Mutations in a helical minibinder designed against the phosphocarrier protein HPr

The site on phosphocarrier protein HPr from an Actinomycetes bacterium posed a mixed chemical problem. Exposed methionine, leucine, isoleucine and alanine side chains lay among polar and basic groups, so a binder had to cover a greasy surface while accommodating neighbours that normally face water. All structures and binding outcomes described here were computed rather than measured.

Target sequence: MPDSSAALSAMCEVVVGSAAGLHARPAAIVVQTASKLQAAITIQKDDGPVINARSIMSLLTGGIHQGDRIILRAVGESAQDDVKVMADLIAKELDEGTEHH

Starting binder sequence, 87 residues: MKKKKKEKKEEIEELIKLLEEFFDSLKDILMENDDEDNEKILYEIYDDVQEFASDLPKDDKKEFEKMMRKKFNEILEVLQKKRKKKS

A model of the two together, with the target as the first chain:
């Protein structure tokens, strides 16, 4: 009797590091990265709407800003690795243009 | 006049502005690498925006599609010129 295989899943909590939140350049990086990952990744802040990381319209309507604590969930092959890749990106400052004098 | 219609119109205008900024950033990011999947990613994003726009009132849908077509063509042209230059 063949057993059903369980879908791989993983989750991670991260604090948004980019000053622009998940807009402009950080959003473009997130969408591009999510499109290359094998797992389907979602983002959720508190009990708010579930955001599809591959969807720019989902990201923009989700209103994610710097300092927000969000939950990343990944489903599919490589979910554990993929969720960590996305968490690392979101925790970084992706659109920093500070110059030193 | 109902407040909801005025607030929805302003929300749509903000989304268009945010999406324009996204496409400008996306263009820069896709130009920074020679990933063969860049054109595929661009088409996937185009489909996402078009699906979102399909449920909008006609005038708003038209505005989204006009901006999206402009940005999509700008980026696609750059990506295709980049591939021709490599051959």
């Amino acid at each position: 009797m063949p057993d059903s295989s369980a879908a791989l899943s993983a989750m991670c909590e991260v604090v948004v590091g980019s000053a622009a939140g998940l807009h402009a350049r950080p959003a473009a990086i997130v969408v591009q990265t999510a499109s290359k990952l094998q797992a389907a990744i979602t983002i959720q802040k508190d009990d708010g709407p579930v955001i599809n990381a591959r969807s720019i319209m989902s990201l923009l309507t989700g209103g994610i800003h710097q300092g927000d604590r969000i939950i990343l969930r990944a489903v599919g092959e490589s979910a554990q690795d993929d969720v960590k890749v996305m968490a690392d990106l979101i925790a970084k400052e992706l659109d920093e243009g500070t110059e030193h004098h | 006049m109902k407040k909801k219609k005025k607030e929805k119109k302003e929300e749509i205008e903000e989304l268009i502005k945010l999406l324009e900024e996204f496409f400008d950033s996306l263009k820069d990011i896709l130009m920074e690498n020679d990933d063969e999947d860049n054109e595929k990613i661009l088409y996937e994003i185009y489909d996402d925006v078009q699906e979102f726009a399909s449920d909008l009132p006609k005038d708003d849908k038209k505005e989204f599609e006009k901006m999206m077509r402009k940005k999509f063509n700008e980026i696609l042209e750059v990506l295709q010129k980049k591939r021709k230059k490599k051959s």

The binder met the site mainly through the first two of its three helices. Each mutant was made from the working design, the best one up to that point, and compared with it. Mutations were carried forward only where stated. Residues of HPr are marked "target"; all others belong to the binder.

1. E7L replaced a helix 1 glutamate that had no stable contact with the target. Upon this mutation, the complex was predicted to form about as readily as before. Leu7 made no lasting contact either, probably because it lay away from the interface.

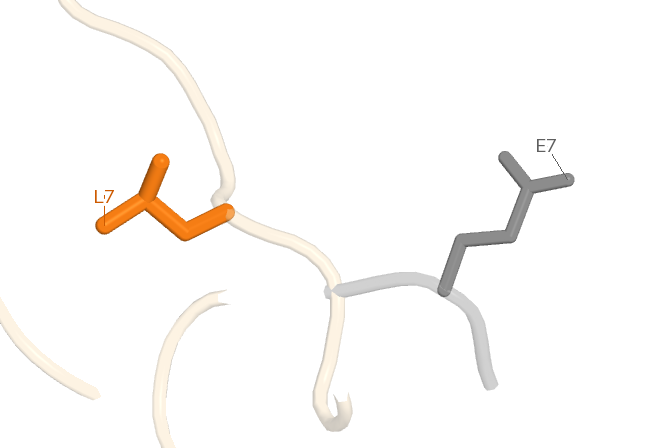
E7L, with the old binder overlaid on the new pose: old side chain gray, new one orange, and target residues, blue in close-ups, too distant to appear. The close-ups each come from a single predicted structure, whose polar contacts are dashed; the text counts only contacts that most of the models share.

2. L30T changed a helix 1 leucine that only grazed target Gln32. The predicted outcome was a gain in binding, and L30T entered the working design. Thr30 had no stable target contact, but Leu26 now rested against target Gln32, while Phe22 lost target Val31. The benefit may have come indirectly, from a shift in how the helix sat.

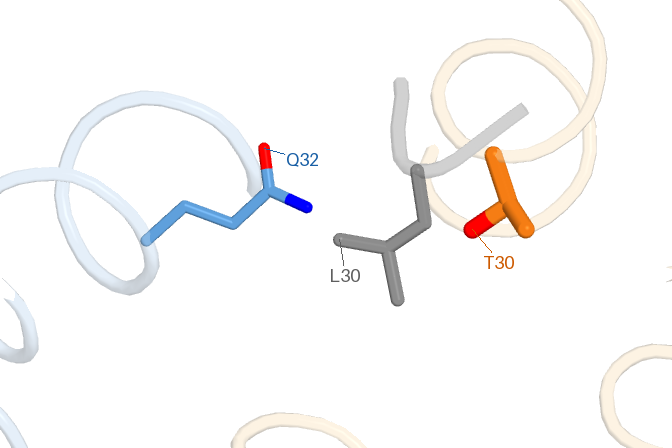
L30T beside target Gln32.

3. F22L/D35E/D37S/F52E altered Phe22, which lay against target Ala27, Ala28 and Ile56, and Phe52, which covered target Met57. Asp35 formed a salt bridge with target Lys36, which Asp37 brushed. Predicted affinity fell sharply, and no reliable bound arrangement emerged. Removing two aromatic rings and placing a charge by the methionine were plausible causes, though neither was isolated.

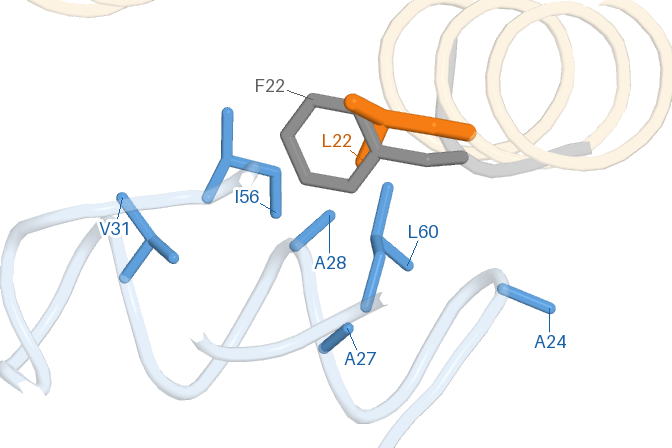
F22L among target Ala24, Ala27, Ala28, Val31, Ile56 and Leu60.

4. F64L shrank a helix 3 residue that touched target Met57. For this binder, the mutation was essentially neutral in the prediction. Leu64 no longer reached the target consistently, while Asn38 gained a hydrogen bond to target Gln32. The ring therefore seemed dispensable.

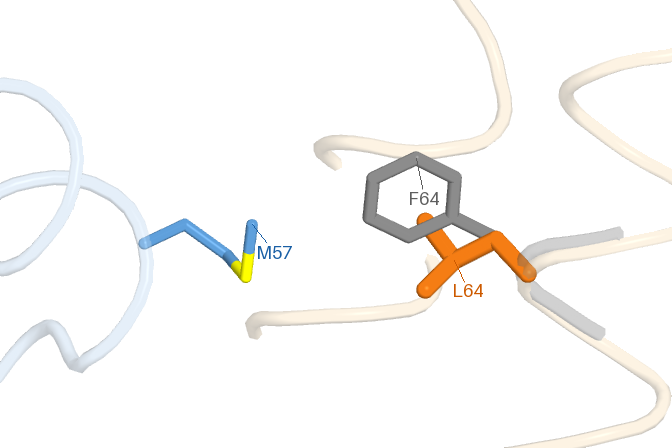
F64L near target Met57.

5. E21Q/F22Y/I29F/D48E changed Glu21, at the edge of target Ala24; Phe22, on target Ala27, Ala28 and Ile56; and Ile29, on target Arg25. Asp48 in helix 2 hydrogen-bonded to target Ser55 and the backbone of target Ile56 and Met57. When these mutations were introduced, the computed verdict was impaired binding. Phe29 lay against target Ile29 and Gln32 instead of the arginine, while the other three kept their partners. The bulk of Phe29 or the extra length of Glu48 may have fitted poorly.

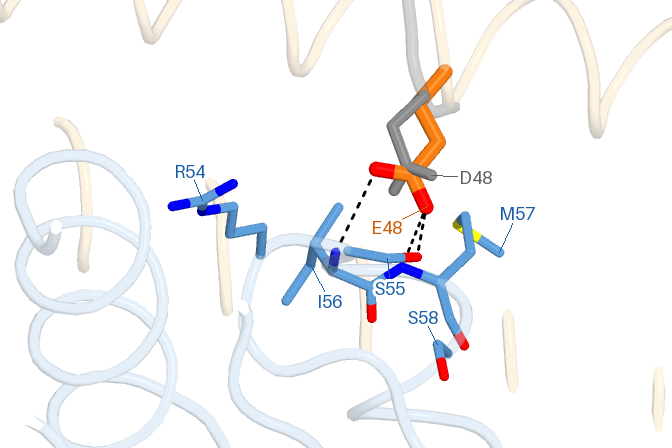
D48E beside target residues Arg54 to Ser58.

6. F52Y added a hydroxyl to the helix 2 ring lying on target Met57. With this mutation, the modelled complex formed about as readily. Tyr52 kept the contact, suggesting that either ring could cover the methionine.

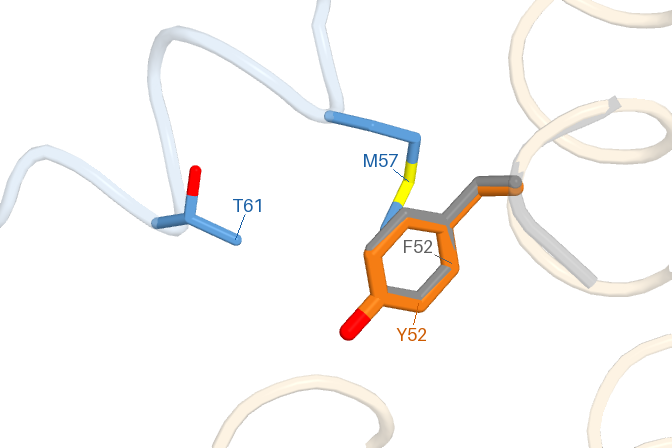
F52Y with target Met57 and Thr61.

7. S25A/D35E/M68F/K86Q changed Ser25, which touched target Ala24 and Arg25 and hydrogen-bonded to the latter's backbone, and Asp35, the loop partner of target Lys36. Met68 and Lys86 in helix 3 had no stable target contacts. The outcome was no real change in predicted binding. Ala25 kept both neighbours without the hydrogen bond, Glu35 kept the salt bridge, and Phe68 and Gln86 stayed off the target. The serine hydroxyl appeared inessential in this combination.

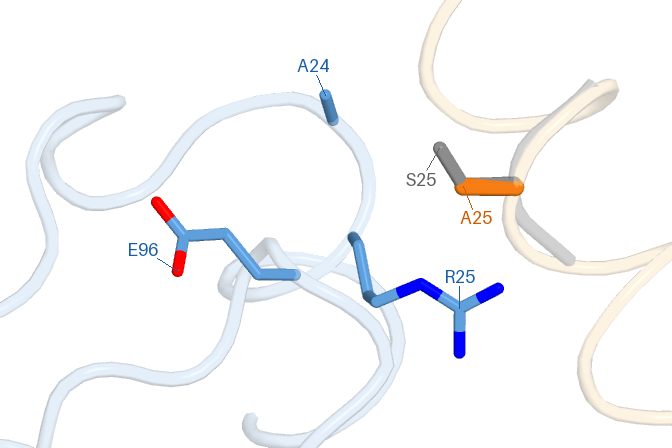
S25A with target Ala24, Arg25 and Glu96.

8. S25D/E32Q/D48E/F52Y modified two partners of target Arg25, namely Ser25 and the salt-bridging Glu32, along with Asp48 at target Ser55 to Met57 and Phe52 on target Met57. Computed affinity dropped steeply. Gln32 offered the arginine a neutral hydrogen bond, and the other three retained their contacts. Leu18 lost target His23, although Asp35 added packing against target Lys36 and Asn38 bonded to target Gln32. The missing salt bridge and the longer Glu48 were possible causes, but their effects could not be separated from the rest.

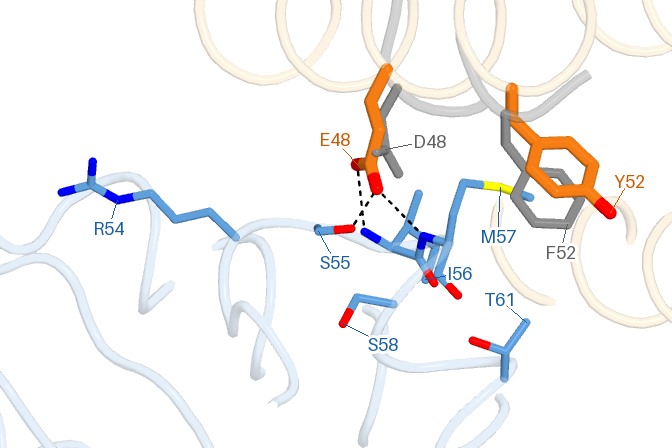
D48E and F52Y with target Arg54 to Ser58 and Thr61.

9. I29V trimmed a helix 1 side chain resting on target Arg25. The mutation was predicted to be roughly neutral for binding. Val29 still reached the arginine, and Asp35 added packing against target Lys36, so the smaller branched residue apparently sufficed.

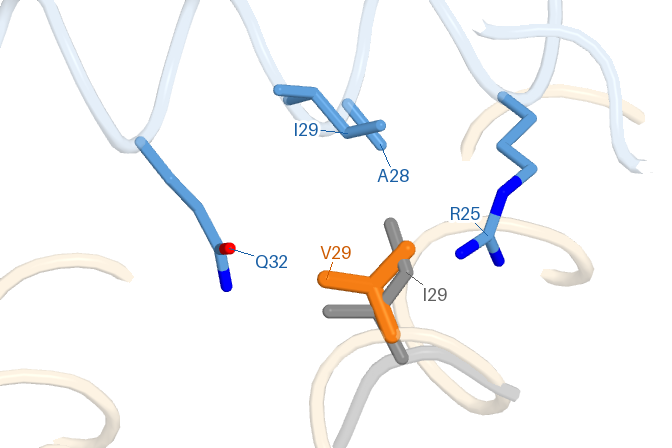
I29V with target Arg25, Ala28, Ile29 and Gln32.

10. K40R/E44D/F52Y/F64M changed Lys40 and Glu44 in helix 2, both marginal to target Ser35, and the two phenylalanines on target Met57. With these introduced, the predicted verdict was improved binding, and all four joined the working design. Tyr52 spanned target Met57 and Thr61, Met64 kept target Met57, Arg40 remained marginal, and Asp44 had no stable contact. A better fit around the methionine was a plausible reason, but F52Y alone had been neutral, and no single mutation could be credited.

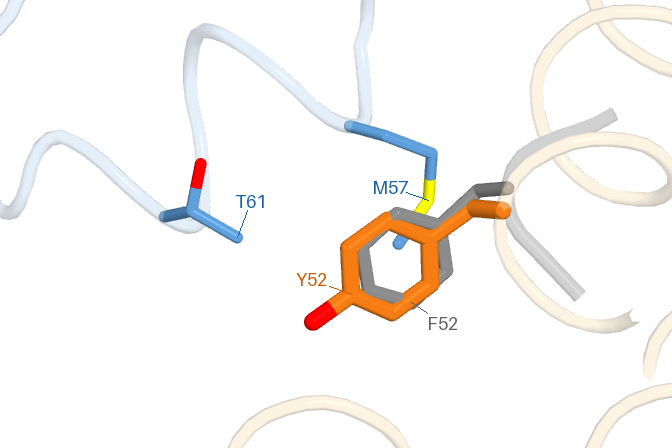
F52Y beside target Met57 and Thr61.

11. L19I moved the branch point of a helix 1 side chain that contacted target Ile56, Met57 and Leu60. Upon this mutation, the complex was predicted to form less readily. Ile19 lost target Ile56; Leu15, Leu18 and Tyr52 also lost target Leu60, His23 and Thr61, respectively. Since the two isomers are similarly hydrophobic, shape probably made the difference.

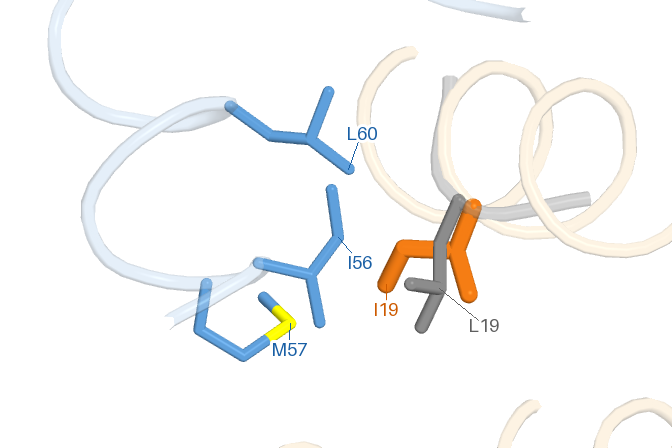
L19I with target Ile56, Met57 and Leu60.

12. L15M/L19I/L26V/Y52S altered Leu15, Leu19 and Tyr52, which together covered target Ile56, Met57, Leu60 and Thr61, and Leu26, on target Ala28 and Gln32. The outcome was a large loss of predicted binding. Met15 and Val26 made only glancing contacts, and Ile19 and Ser52 held only target Met57. Met64 lost that methionine, and Leu18 lost target His23. Widespread loosening of the hydrophobic interface likely added to the cost of L19I.

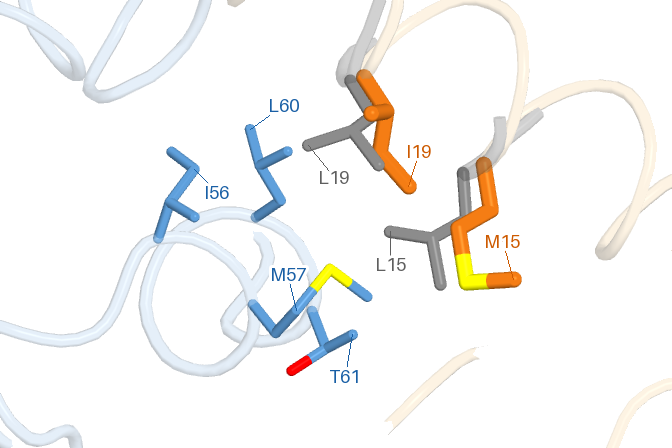
L19I and L15M with target Ile56, Met57, Leu60 and Thr61.

13. D48V removed the carboxylate that bonded to target Ser55 and the backbone of target Ile56 and Met57. With the binder so modified, predicted affinity fell. Val48 touched target Ser55 and Met57 without hydrogen bonds. Ser25, Tyr52 and Met64 lost target Ala24, Thr61 and Met57, respectively, while Phe22 regained target Val31. Backbone NH groups at the start of a helix lack partners within it, and valine probably covered these without satisfying them.

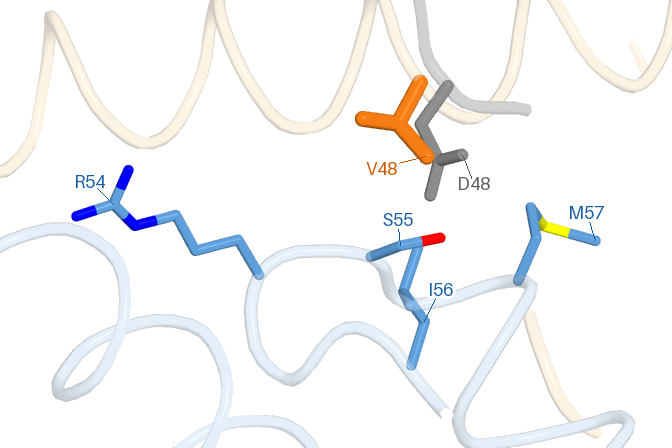
D48V beside target residues Arg54 to Met57.

14. D59K reversed the charge of a helix 3 residue with no persistent target contact. The mutation had little effect on modelled binding. Lys59 also stayed clear of the target, which likely explained the tolerance.

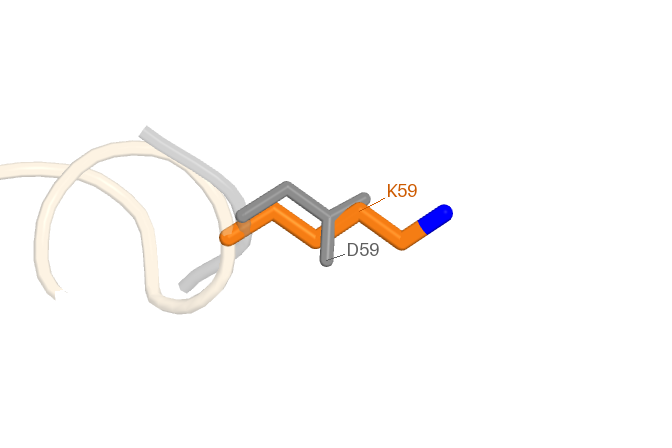
D59K, with no target residue near enough to draw.

15. F22Y added a hydroxyl to the ring on target Ala27, Ala28 and Ile56. Once it was introduced, the computed verdict for binding was no appreciable change. Tyr22 kept those partners, although Leu26 lost target Ala28 and Gln32, and Ile45 lost target Val31. The retained ring may have preserved the packing that mattered most.

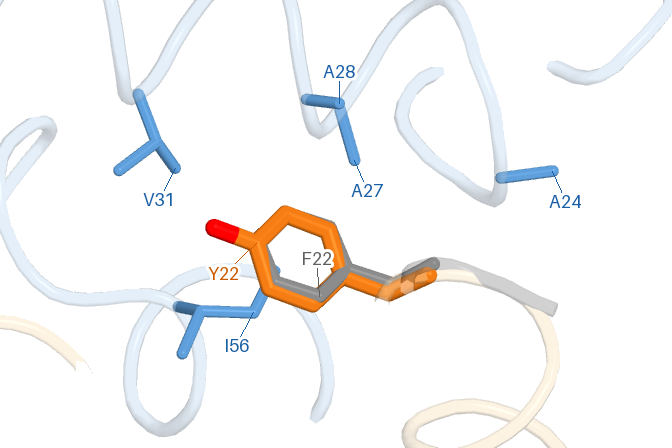
F22Y with target Ala24, Ala27, Ala28, Val31 and Ile56.

16. E21G/D35E/D37Q/I41E changed Glu21 and Asp37, which skimmed target Ala24 and Lys36, respectively; Asp35, salt-bridged to that lysine; and Ile41 in helix 2, against target Gln32, Ser35 and Lys36. Upon these mutations, the modelled complex formed less readily. All four new residues made only faint contacts, and the salt bridge disappeared. Because D35E had been tolerated in mutant 7, lost Ile41 packing or a helix-weakening glycine seemed likelier causes.

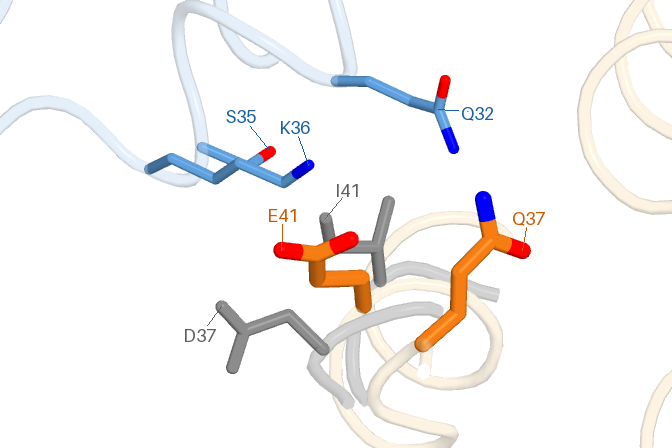
I41E and D37Q with target Gln32, Ser35 and Lys36.

17. L18W/F22Y/D48L/Y52V replaced Leu18, on target His23 and Leu60; Phe22, on target Ala27, Ala28 and Ile56; Asp48, bonded to target Ser55 to Met57; and Tyr52, on target Met57 and Thr61. The predicted outcome was a severe loss of binding. The mutant could not be placed reliably, so no new contacts could be read. F22Y alone had been tolerated, which pointed toward the other mutations or their combination.

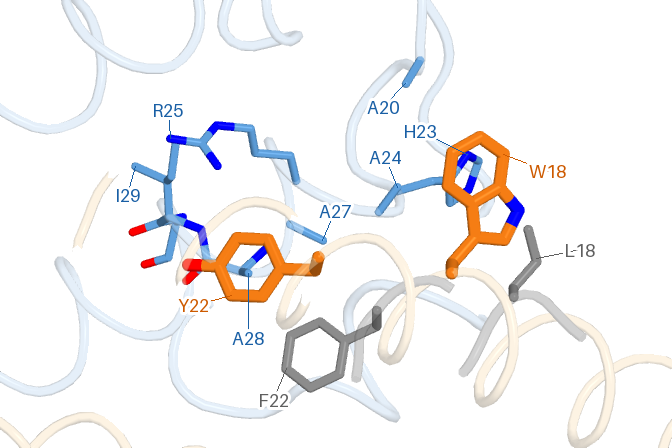
L18W and F22Y, overlaid on the earlier design's pose, near target residues including His23, Ala24, Ala27 and Ala28.

18. D48L alone replaced the aspartate that hydrogen-bonded to target Ser55 and the adjoining backbone. It greatly hindered predicted binding, leaving no dependable model of the complex. As with valine, lost hydrogen bonds were the likely cause, perhaps aggravated by leucine's greater bulk. This mutation could by itself have accounted for the result of mutant 17.

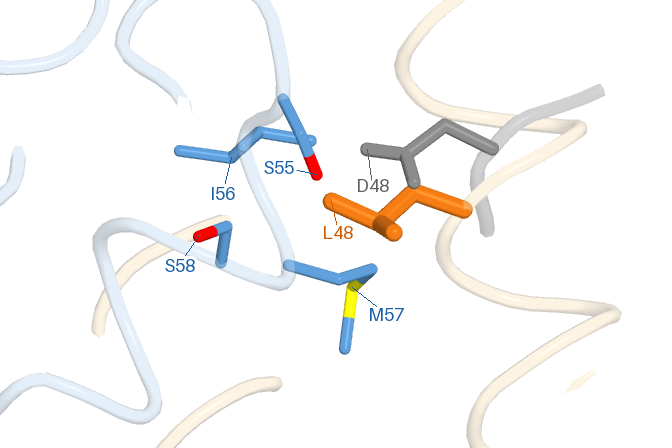
D48L, overlaid on the earlier design's pose, beside target Ser55 to Ser58.

19. E21I/N33T/D37W/I41S changed Glu21 and Asp37, at the fringes of target Ala24 and Lys36; Asn33, a loop residue without stable target contact; and Ile41, on target Gln32, Ser35 and Lys36. With these introduced, the predicted verdict was impaired binding. Ile21 settled on target Ala24, Trp37 on target Gln32 and Phe22 on target Val31, but Ser41 merely brushed target Ser35. Leu18, Ser25 and Leu26 lost target His23, Ala24 and Gln32, respectively. As in mutant 16, removing Ile41 may have been costly, although it was never tested alone.

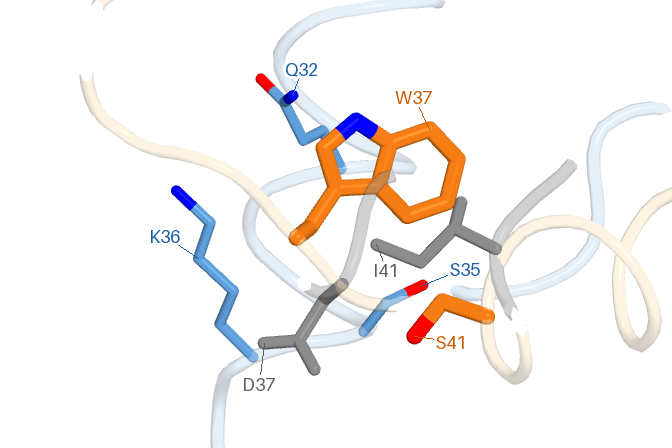
I41S and D37W with target Gln32, Ser35 and Lys36.

The best design overall was mutant 10, which carried L30T/K40R/E44D/F52Y/F64M relative to the start. It was predicted to bind better than the starting binder, and its interface was modelled with confidence.

Final binder sequence: MKKKKKEKKEEIEELIKLLEEFFDSLKDITMENDDEDNERILYDIYDDVQEYASDLPKDDKKEMEKMMRKKFNEILEVLQKKRKKKS

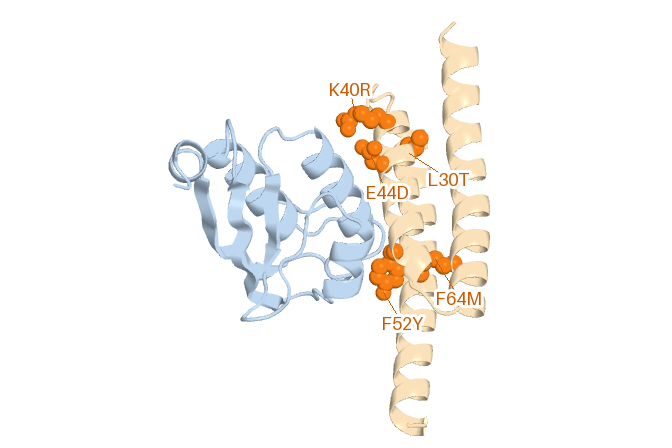
The final complex, with the target pale blue, the binder pale orange and the side chains that differ from the start as orange spheres.

The predictions favored a closely fitted hydrophobic face over target Ile56, Met57, Leu60 and Thr61, supplied by Leu15, Leu18, Leu19, Phe22, Val49, Tyr52 and Met64. Position 19 preferred leucine to isoleucine. Positions 22 and 52 accepted phenylalanine or tyrosine, whereas every mutant lacking either ring fared much worse, always with other mutations present. Position 64 did not need a ring, and threonine was preferred to leucine at the peripheral position 30.

Among polar contacts, the clearest preference was for Asp48, a short acidic side chain bonding to target Ser55 and the backbone of target Ile56 and Met57. Valine and leucine there lowered predicted binding, as did both combinations containing glutamate. On weaker evidence from combined mutations, the predictions also favored acids at positions 32 and 35 opposite target Arg25 and Lys36, a modest aliphatic residue at 29, and isoleucine at 41. They argued against burying the target's exposed backbone under a nonpolar side chain, thinning the central hydrophobic face, or trading established packing for new contacts at the rim.